The target was a nuclear transport factor 2 family protein from Hyphomicrobiales.

Target sequence: MTQDSSEEAAIRAAESALYAAMIAVDLAALDKVLSPDLSYIHSTAVAEGKAEYLDRVKARHYDYNSIASRDVVMRIRGDLAVMNGTLDMAVATAGGPNLMMTLLFVLIWTKQDGRWLLSLRQAINAGVRPA

Starting minibinder: MNVSDLLFMLSDEEIKEIKKVIEENGLGEEYKEKLKKVAEDIQPILGITMFLQVVKKVNPEKAIKLFKKSKQLLADDVFEKYDKKKKENQ

This is the structural model for those sequences.
Amino acid sequence: MTQDSSEEAAIRAAESALYAAMIAVDLAALDKVLSPDLSYIHSTAVAEGKAEYLDRVKARHYDYNSIASRDVVMRIRGDLAVMNGTLDMAVATAGGPNLMMTLLFVLIWTKQDGRWLLSLRQAINAGVRPA
Amino acid sequence: MNVSDLLFMLSDEEIKEIKKVIEENGLGEEYKEKLKKVAEDIQPILGITMFLQVVKKVNPEKAIKLFKKSKQLLADDVFEKYDKKKKENQ
Repeated sequence: MTQDSSEEAAIRAAESALYAAMIAVDLAALDKVLSPDLSYIHSTAVAEGKAEYLDRVKARHYDYNSIASRDVVMRIRGDLAVMNGTLDMAVATAGGPNLMMTLLFVLIWTKQDGRWLLSLRQAINAGVRPA
Repeated sequence: MNVSDLLFMLSDEEIKEIKKVIEENGLGEEYKEKLKKVAEDIQPILGITMFLQVVKKVNPEKAIKLFKKSKQLLADDVFEKYDKKKKENQ
């Protein structure tokens, strides 16, 4: 396996760990995959840093039921990676209904101390339906 | 990169409708205030996201097209800055 293929696999594993931690409300696992400099920009244009995002996940302000990415493409340059694709996410926000959202997304990953951490998330809602 | 880099993809009619949405929904001052308060290193991305929320109200298919273009420009910009920093540090 080439170094780029190994890095791609590591980033995909970090992405999977991120989604699993979001669904499980696993704050310790989230802490391990989120960069201290995180900017999490929701499709609603709400922007949160790492501490703010963790607080809202803990409070179940975002109640994630399923998260799956598809059509994923990434570019890696040294310790910087830009990933984009489509995300199918079943989520209830602020006690509202559980909605299946189709999002187009960008994730920026940075490698810190041998680990790929999420530094930025941006998304746009491309479709919404009842989950 | 920023919202101005995407304006070429909008017609004059679409820009006029976008301005109407901003004004009619009371978004003008809150929108401007949020753009001014966004941190420098995330300011363009948050601004683009805010802009695309307005574009979706006018033409949702165009908003998706603009997002796809913005992700291309973002990736190019981020890697270009990364490469430039490596050269300056050599």

All structures and effects on binding described here were computational predictions, not experimental measurements.

The first mutant, A63→I + L74→K, ranked far worse than the starting design. Both binder positions lay in helix 5, where A63 had grazed target I124 and L74 had grazed target V106 and Q122. The mutant could not be placed reliably, so a penalty for bringing lysine's charge near a largely nonpolar surface was only an inference.

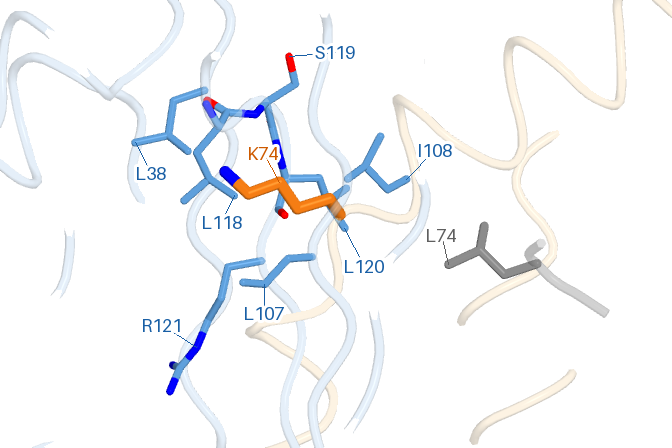
L74→K laid onto the earlier pose near target L107, I108 and L120, with the old side chain gray, the new one orange and target residues blue. These views use one predicted model apiece and draw its polar contacts as dashes; some don't hold up in repeat predictions, and the text doesn't count them.

With V3→I + K71→S, predicted binding improved. Binder position 3, in helix 1, made no lasting contact either way. In helix 5, K71 had hydrogen-bonded to target N84 and rested against N84 and V106; serine only brushed V106, while binder I64 gained contact with target L104. The lysine's hydrogen bond thus seemed dispensable. This mutant became the incumbent.

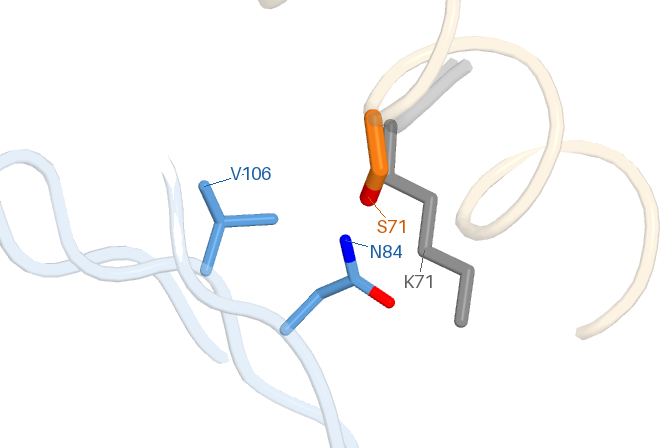
K71→S beside target N84 and V106.

The calculation strongly disfavored T49→Q + Q53→N + F67→L + Q72→D. Binder T49 and Q53, in helix 4, had hydrogen-bonded to target Q122 and the S43 backbone, respectively, and binder F67 had covered target strand residues L104 to V106 and Q122 to I124. Leucine may have filled that broad patch poorly, but no dependable pose emerged to show it.

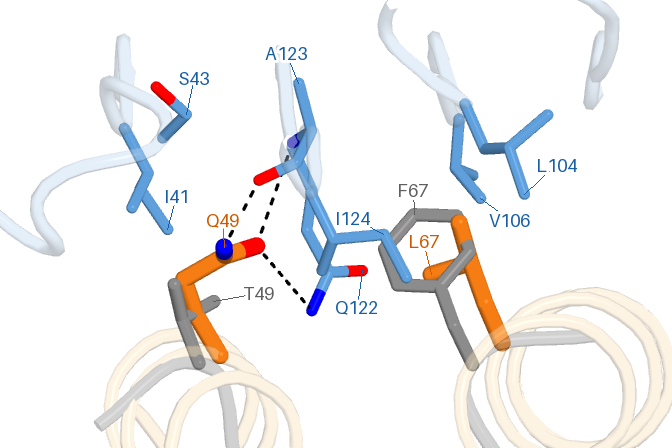
T49→Q and F67→L with target I41, L104, V106 and Q122.

Computed binding fell steeply with I45→T + A63→F + F67→H + F79→M. Binder I45 had lain against target I41, L120 and Q122, and binder F79 against target R75, R77, L80 and V82. Altering both along with F67 plausibly eroded the hydrophobic interface, although the new contacts could not be established.

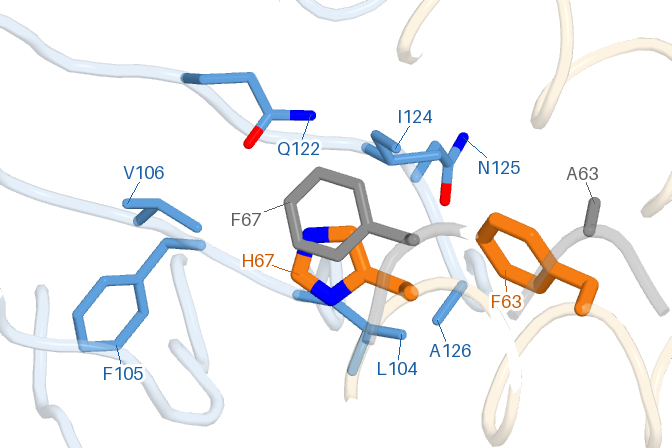
F67→H and A63→F near target L104, V106 and I124.

I48→R + F67→P was expected to give a much weaker binder, and yielded no trustworthy pose. Binder I48 had only skimmed target Q122. Proline at binder position 67 was the likelier culprit, since it removed the aromatic ring and lacks the backbone NH that sustains a helix.

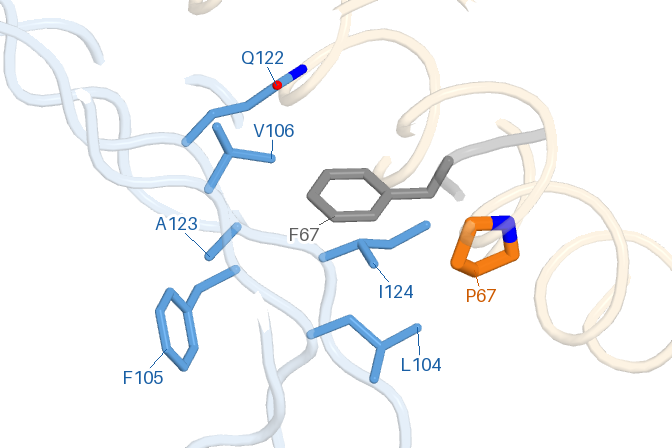
F67→P laid onto the earlier pose, facing target L104 to V106 and Q122 to I124.

Predicted binding was greatly reduced by N59→D + K86→E. Neither the binder's loop residue N59 nor K86 in helix 5 had touched the target consistently, and the mutant's placement was uncertain. The pair added negative charge, but the contacts did not explain the loss.

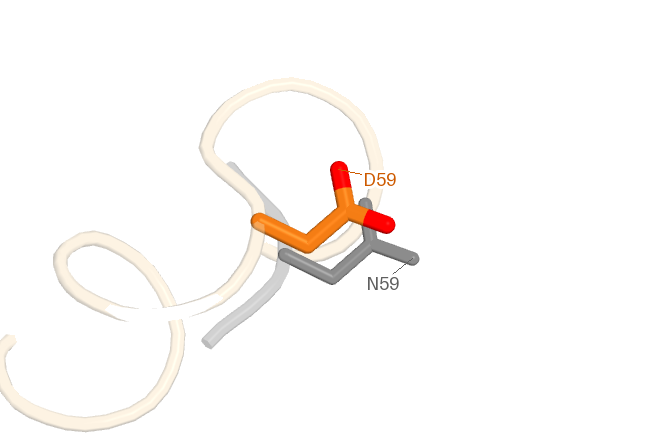
N59→D, with no target residue near enough to draw.

I45→R + Q72→Y left computed binding essentially unchanged. At binder position 45, arginine gave up target I41 but still lay against L120 and Q122, and formed hydrogen bonds to Q122. Those polar contacts may have offset the lost packing. The tyrosine only grazed target R75 and N84. Neither replacement was kept.

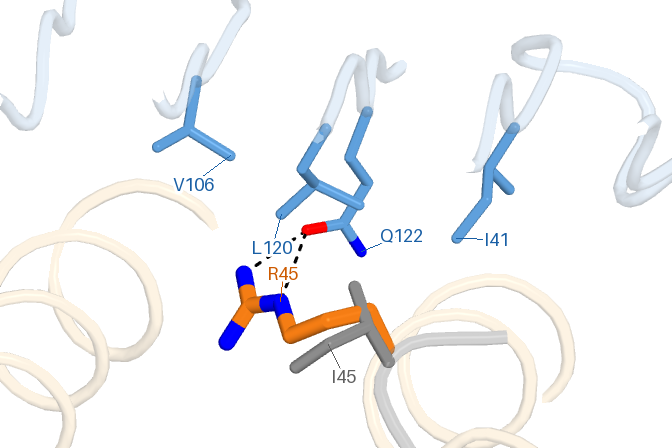
I45→R among target I41, V106, L120 and Q122.

The mutant I48→T + A63→K + K68→R + F79→L ranked far below the incumbent. Binder R68 preserved the contact with target L104, while binder L79 held target R75 and R77 but lost L80 and V82. The pose also shifted, drawing binder I45 off target I41 and L120, so the damage appeared to extend to both interface helices.

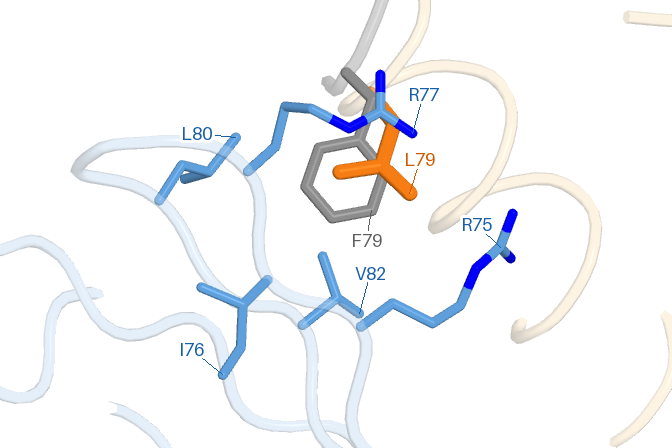
F79→L with target R75, R77, L80 and V82.

The calculation favored T49→Q + K56→Q + V58→K + S70→Q. Binder Q49 kept threonine's packing against target I41 and A45 and its hydrogen bond to Q122, and added bonds to the target backbone at S43 and A123. Binder Q56 retained a bond to the target N125 backbone and gained contact with I124. Binder Q70 newly bonded to target Q122, whereas binder K58 made no persistent contact.

Glutamine's long, neutral side chain, able to donate and accept hydrogen bonds, probably suited these exposed polar groups. No replacement could be credited alone, but T49→Q had evidently not been enough to explain the earlier loss in which it took part. All four were carried forward.

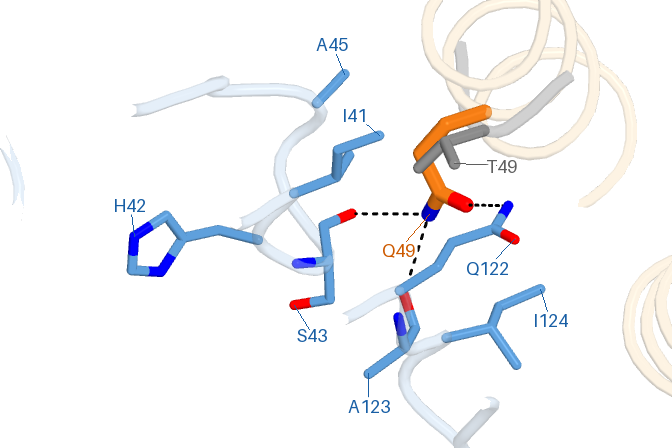
T49→Q amid target I41, S43, A45, Q122 and A123.

Computed binding went up with A39→D + Q72→E. Binder position 39, in a loop, remained without steady contact, and position 72 lost its faint touch on target R75. Elsewhere, binder Q53 reached target A45 and binder F67 regained target V106, while binder Q49 lost its bond to target S43. The contacts offered no clear cause for the gain. Both replacements joined the incumbent.

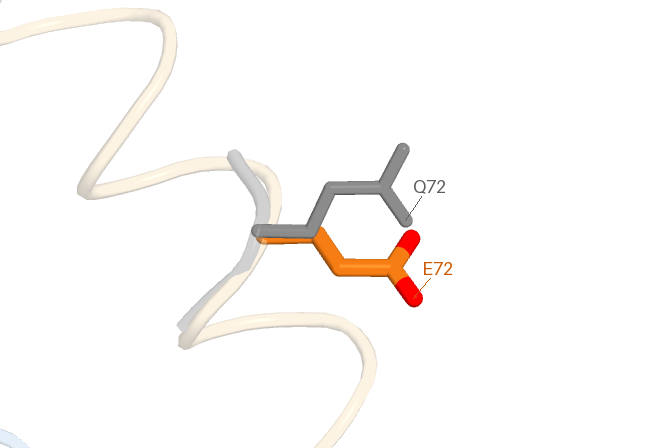
Q72→E, with no target residue within drawing range.

I42→F + F67→Y ranked worse. Binder F42, in helix 4, exchanged target S39 for I108, S119 and L120. Binder Y67 kept the ring's packing and added hydrogen bonds to the target backbone at V106 and Q122. However, binder L46 lost target A45 and A47, suggesting that disturbance along helix 4 may have outweighed the new contacts.

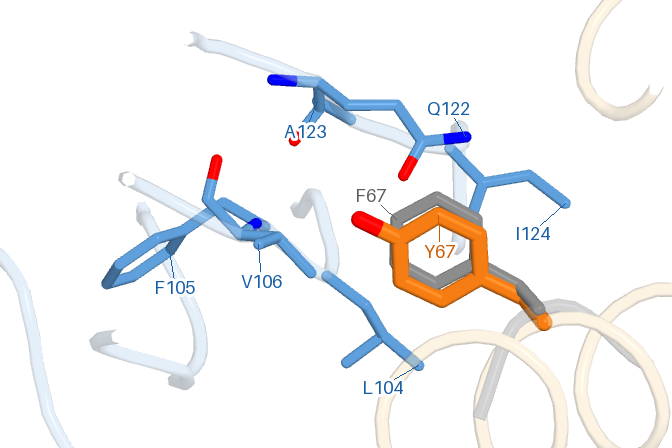
F67→Y against target L104, V106, Q122 and I124.

Predicted binding stayed about level with V78→A + F79→I, and the incumbent was retained. Binder A78 loosened its hold on target L80, and binder I79 kept target R75 and R77 but not L80 or V82. Binder A75 gained contact with target R75. This part of helix 5 apparently tolerated smaller side chains.

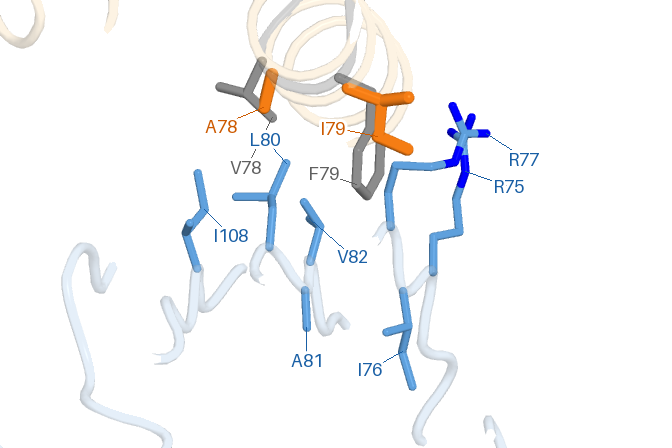
F79→I and V78→A near target R75, R77, L80 and V82.

F67→Y + A75→L was disfavored by the calculation. The tyrosine again bonded to the target backbone at V106 and Q122, but no longer packed against F105 or V106. Binder L75 touched target R75 as well as V82, while binder D76 lost its salt bridge to that arginine. Either this loss or the cost of burying a hydroxyl could have contributed.

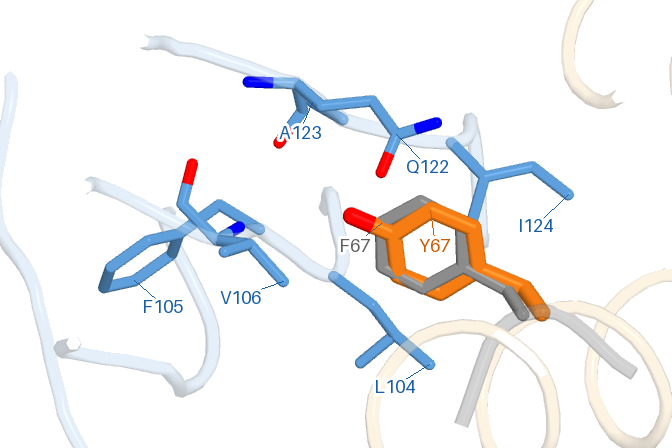
F67→Y with target F105, V106, Q122 and A123.

Computed binding went down for L46→M + L52→I + A63→S + V78→I. Binder M46 traded target A45 for V46, binder I52 and S63 stayed near target I124, and binder I78 added target I108. Binder Q53 left target T44 and A45 for the S43 backbone, so a poorer fit around T44 and A45 was one possible cause.

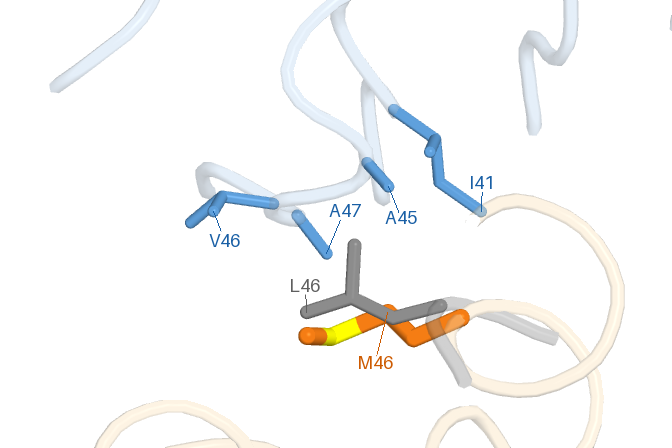
L46→M beside target I41, A45, V46 and A47.

K34→W + Q49→Y ranked far worse. Tryptophan, in binder helix 3, lost lysine's light contact with target T44 and A45. Tyrosine rested on target Q122 but forfeited glutamine's hydrogen bonds and its packing against target I41 and A45. Binder I3 now met the target, suggesting a rearranged complex, perhaps because the ring did not fit where the amide had.

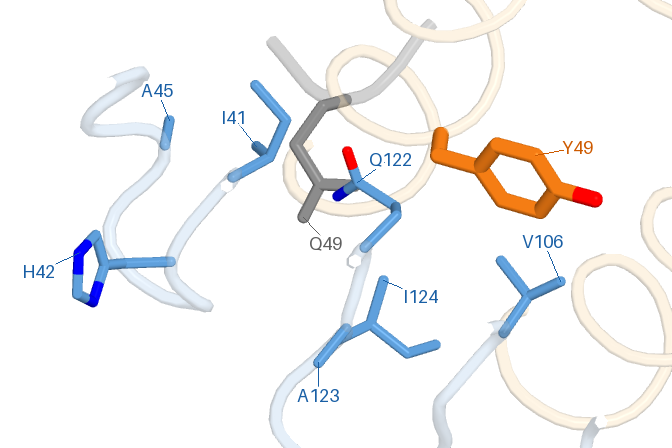
Q49→Y among target I41, A45, Q122 and A123.

A weaker binder was expected from I45→F + Q53→F. Binder F45 left target I41, kept L120 and reached I108 and Q122. Binder F53 still touched target T44, but lost A45 and the hydrogen bond to the T44 backbone. An aromatic ring was probably a poor substitute for an amide at that loop.

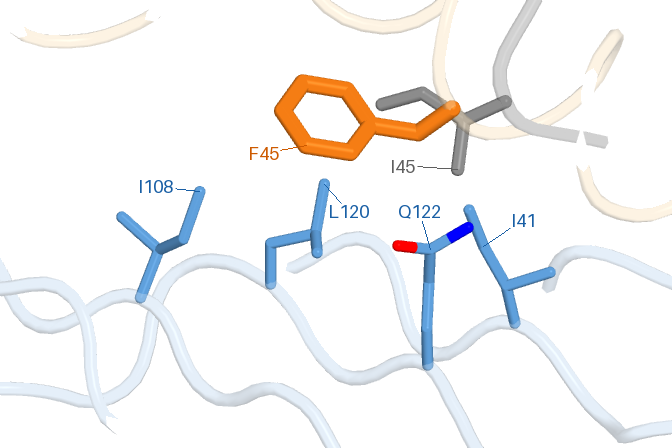
I45→F with target I41, I108, L120 and Q122.

S71→Y + V78→F reduced predicted binding. Binder Y71 settled against target N84 and V106, much as the original lysine had, and binder F78 moved from target L80 to I108. Binder I45 and L52 lost target I41 and I124, respectively, as though the added bulk on helix 5 had unseated helix 4.

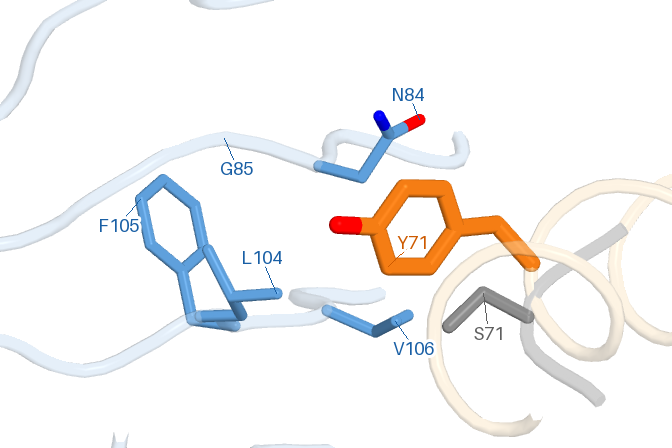
S71→Y near target N84, L104 and V106.

The calculation heavily disfavored Q49→N + Q53→M + Q70→L + Y82→H. Binder N49 preserved glutamine's hydrogen bonds, but methionine lost the bond to the target T44 backbone and leucine the bond to target Q122. Histidine kept a bond to target D79 while losing that residue's backbone and the packing against R77. These losses probably accumulated, and the incumbent stood.

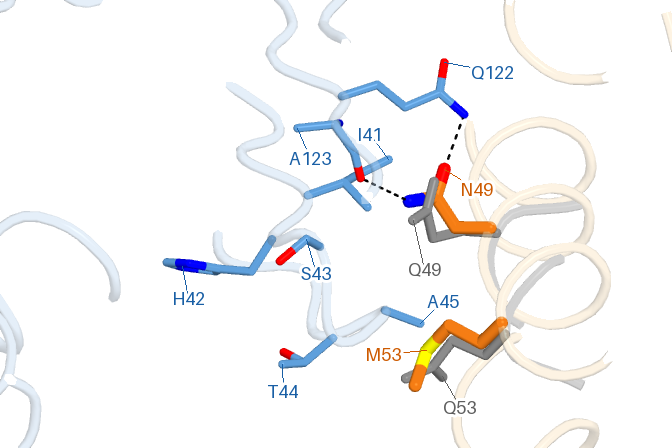
Q49→N and Q53→M with target T44, A45, Q122 and A123.

The best design carried V3→I + A39→D + T49→Q + K56→Q + V58→K + S70→Q + K71→S + Q72→E. It ranked far better than the start, and its interface was predicted with confidence.

Final sequence: MNISDLLFMLSDEEIKEIKKVIEENGLGEEYKEKLKKVDEDIQPILGIQMFLQVVQKKNPEKAIKLFKKQSELLADDVFEKYDKKKKENQ

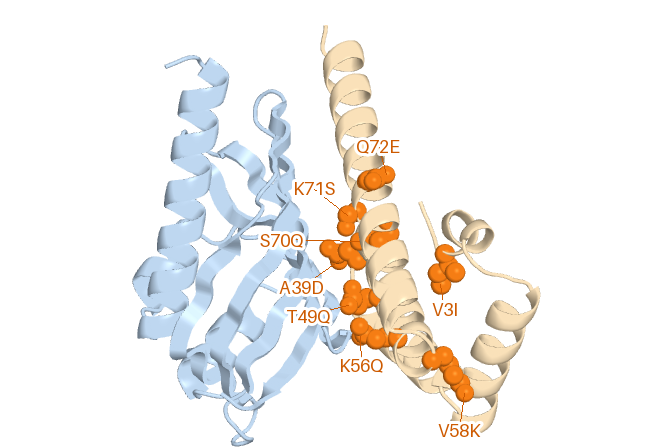
The final complex, with the target pale blue, the binder pale orange and side chains that differ from the start shown as orange spheres.

The predictions favored two binder helices laying hydrophobic side chains across the target's strands. Helix 4 supplied aliphatic I45, L46 and L52 to target I41, L120, A45, A47 and I124. Helix 5 set F67 on the patch around target V106 and I124; every mutant that replaced this phenylalanine ranked worse, although none changed it alone.

Around that core, the calculation preferred glutamines at binder positions 49, 53, 56 and 70, bonding to target Q122 and the backbone of T44, A123 and N125, together with a small residue at binder position 71. Binder D76 and D83 paired with target R75 and R77, and binder Y82 bonded to target D79. In particular pairings, binder positions 78 and 79 accepted smaller nonpolar residues, and position 45 accepted arginine. The predictions argued against combinations that exchanged the interface glutamines for nonpolar or aromatic side chains, or that introduced rings at binder positions 42, 45, 71 and 78, where new contacts came with the loss of existing ones.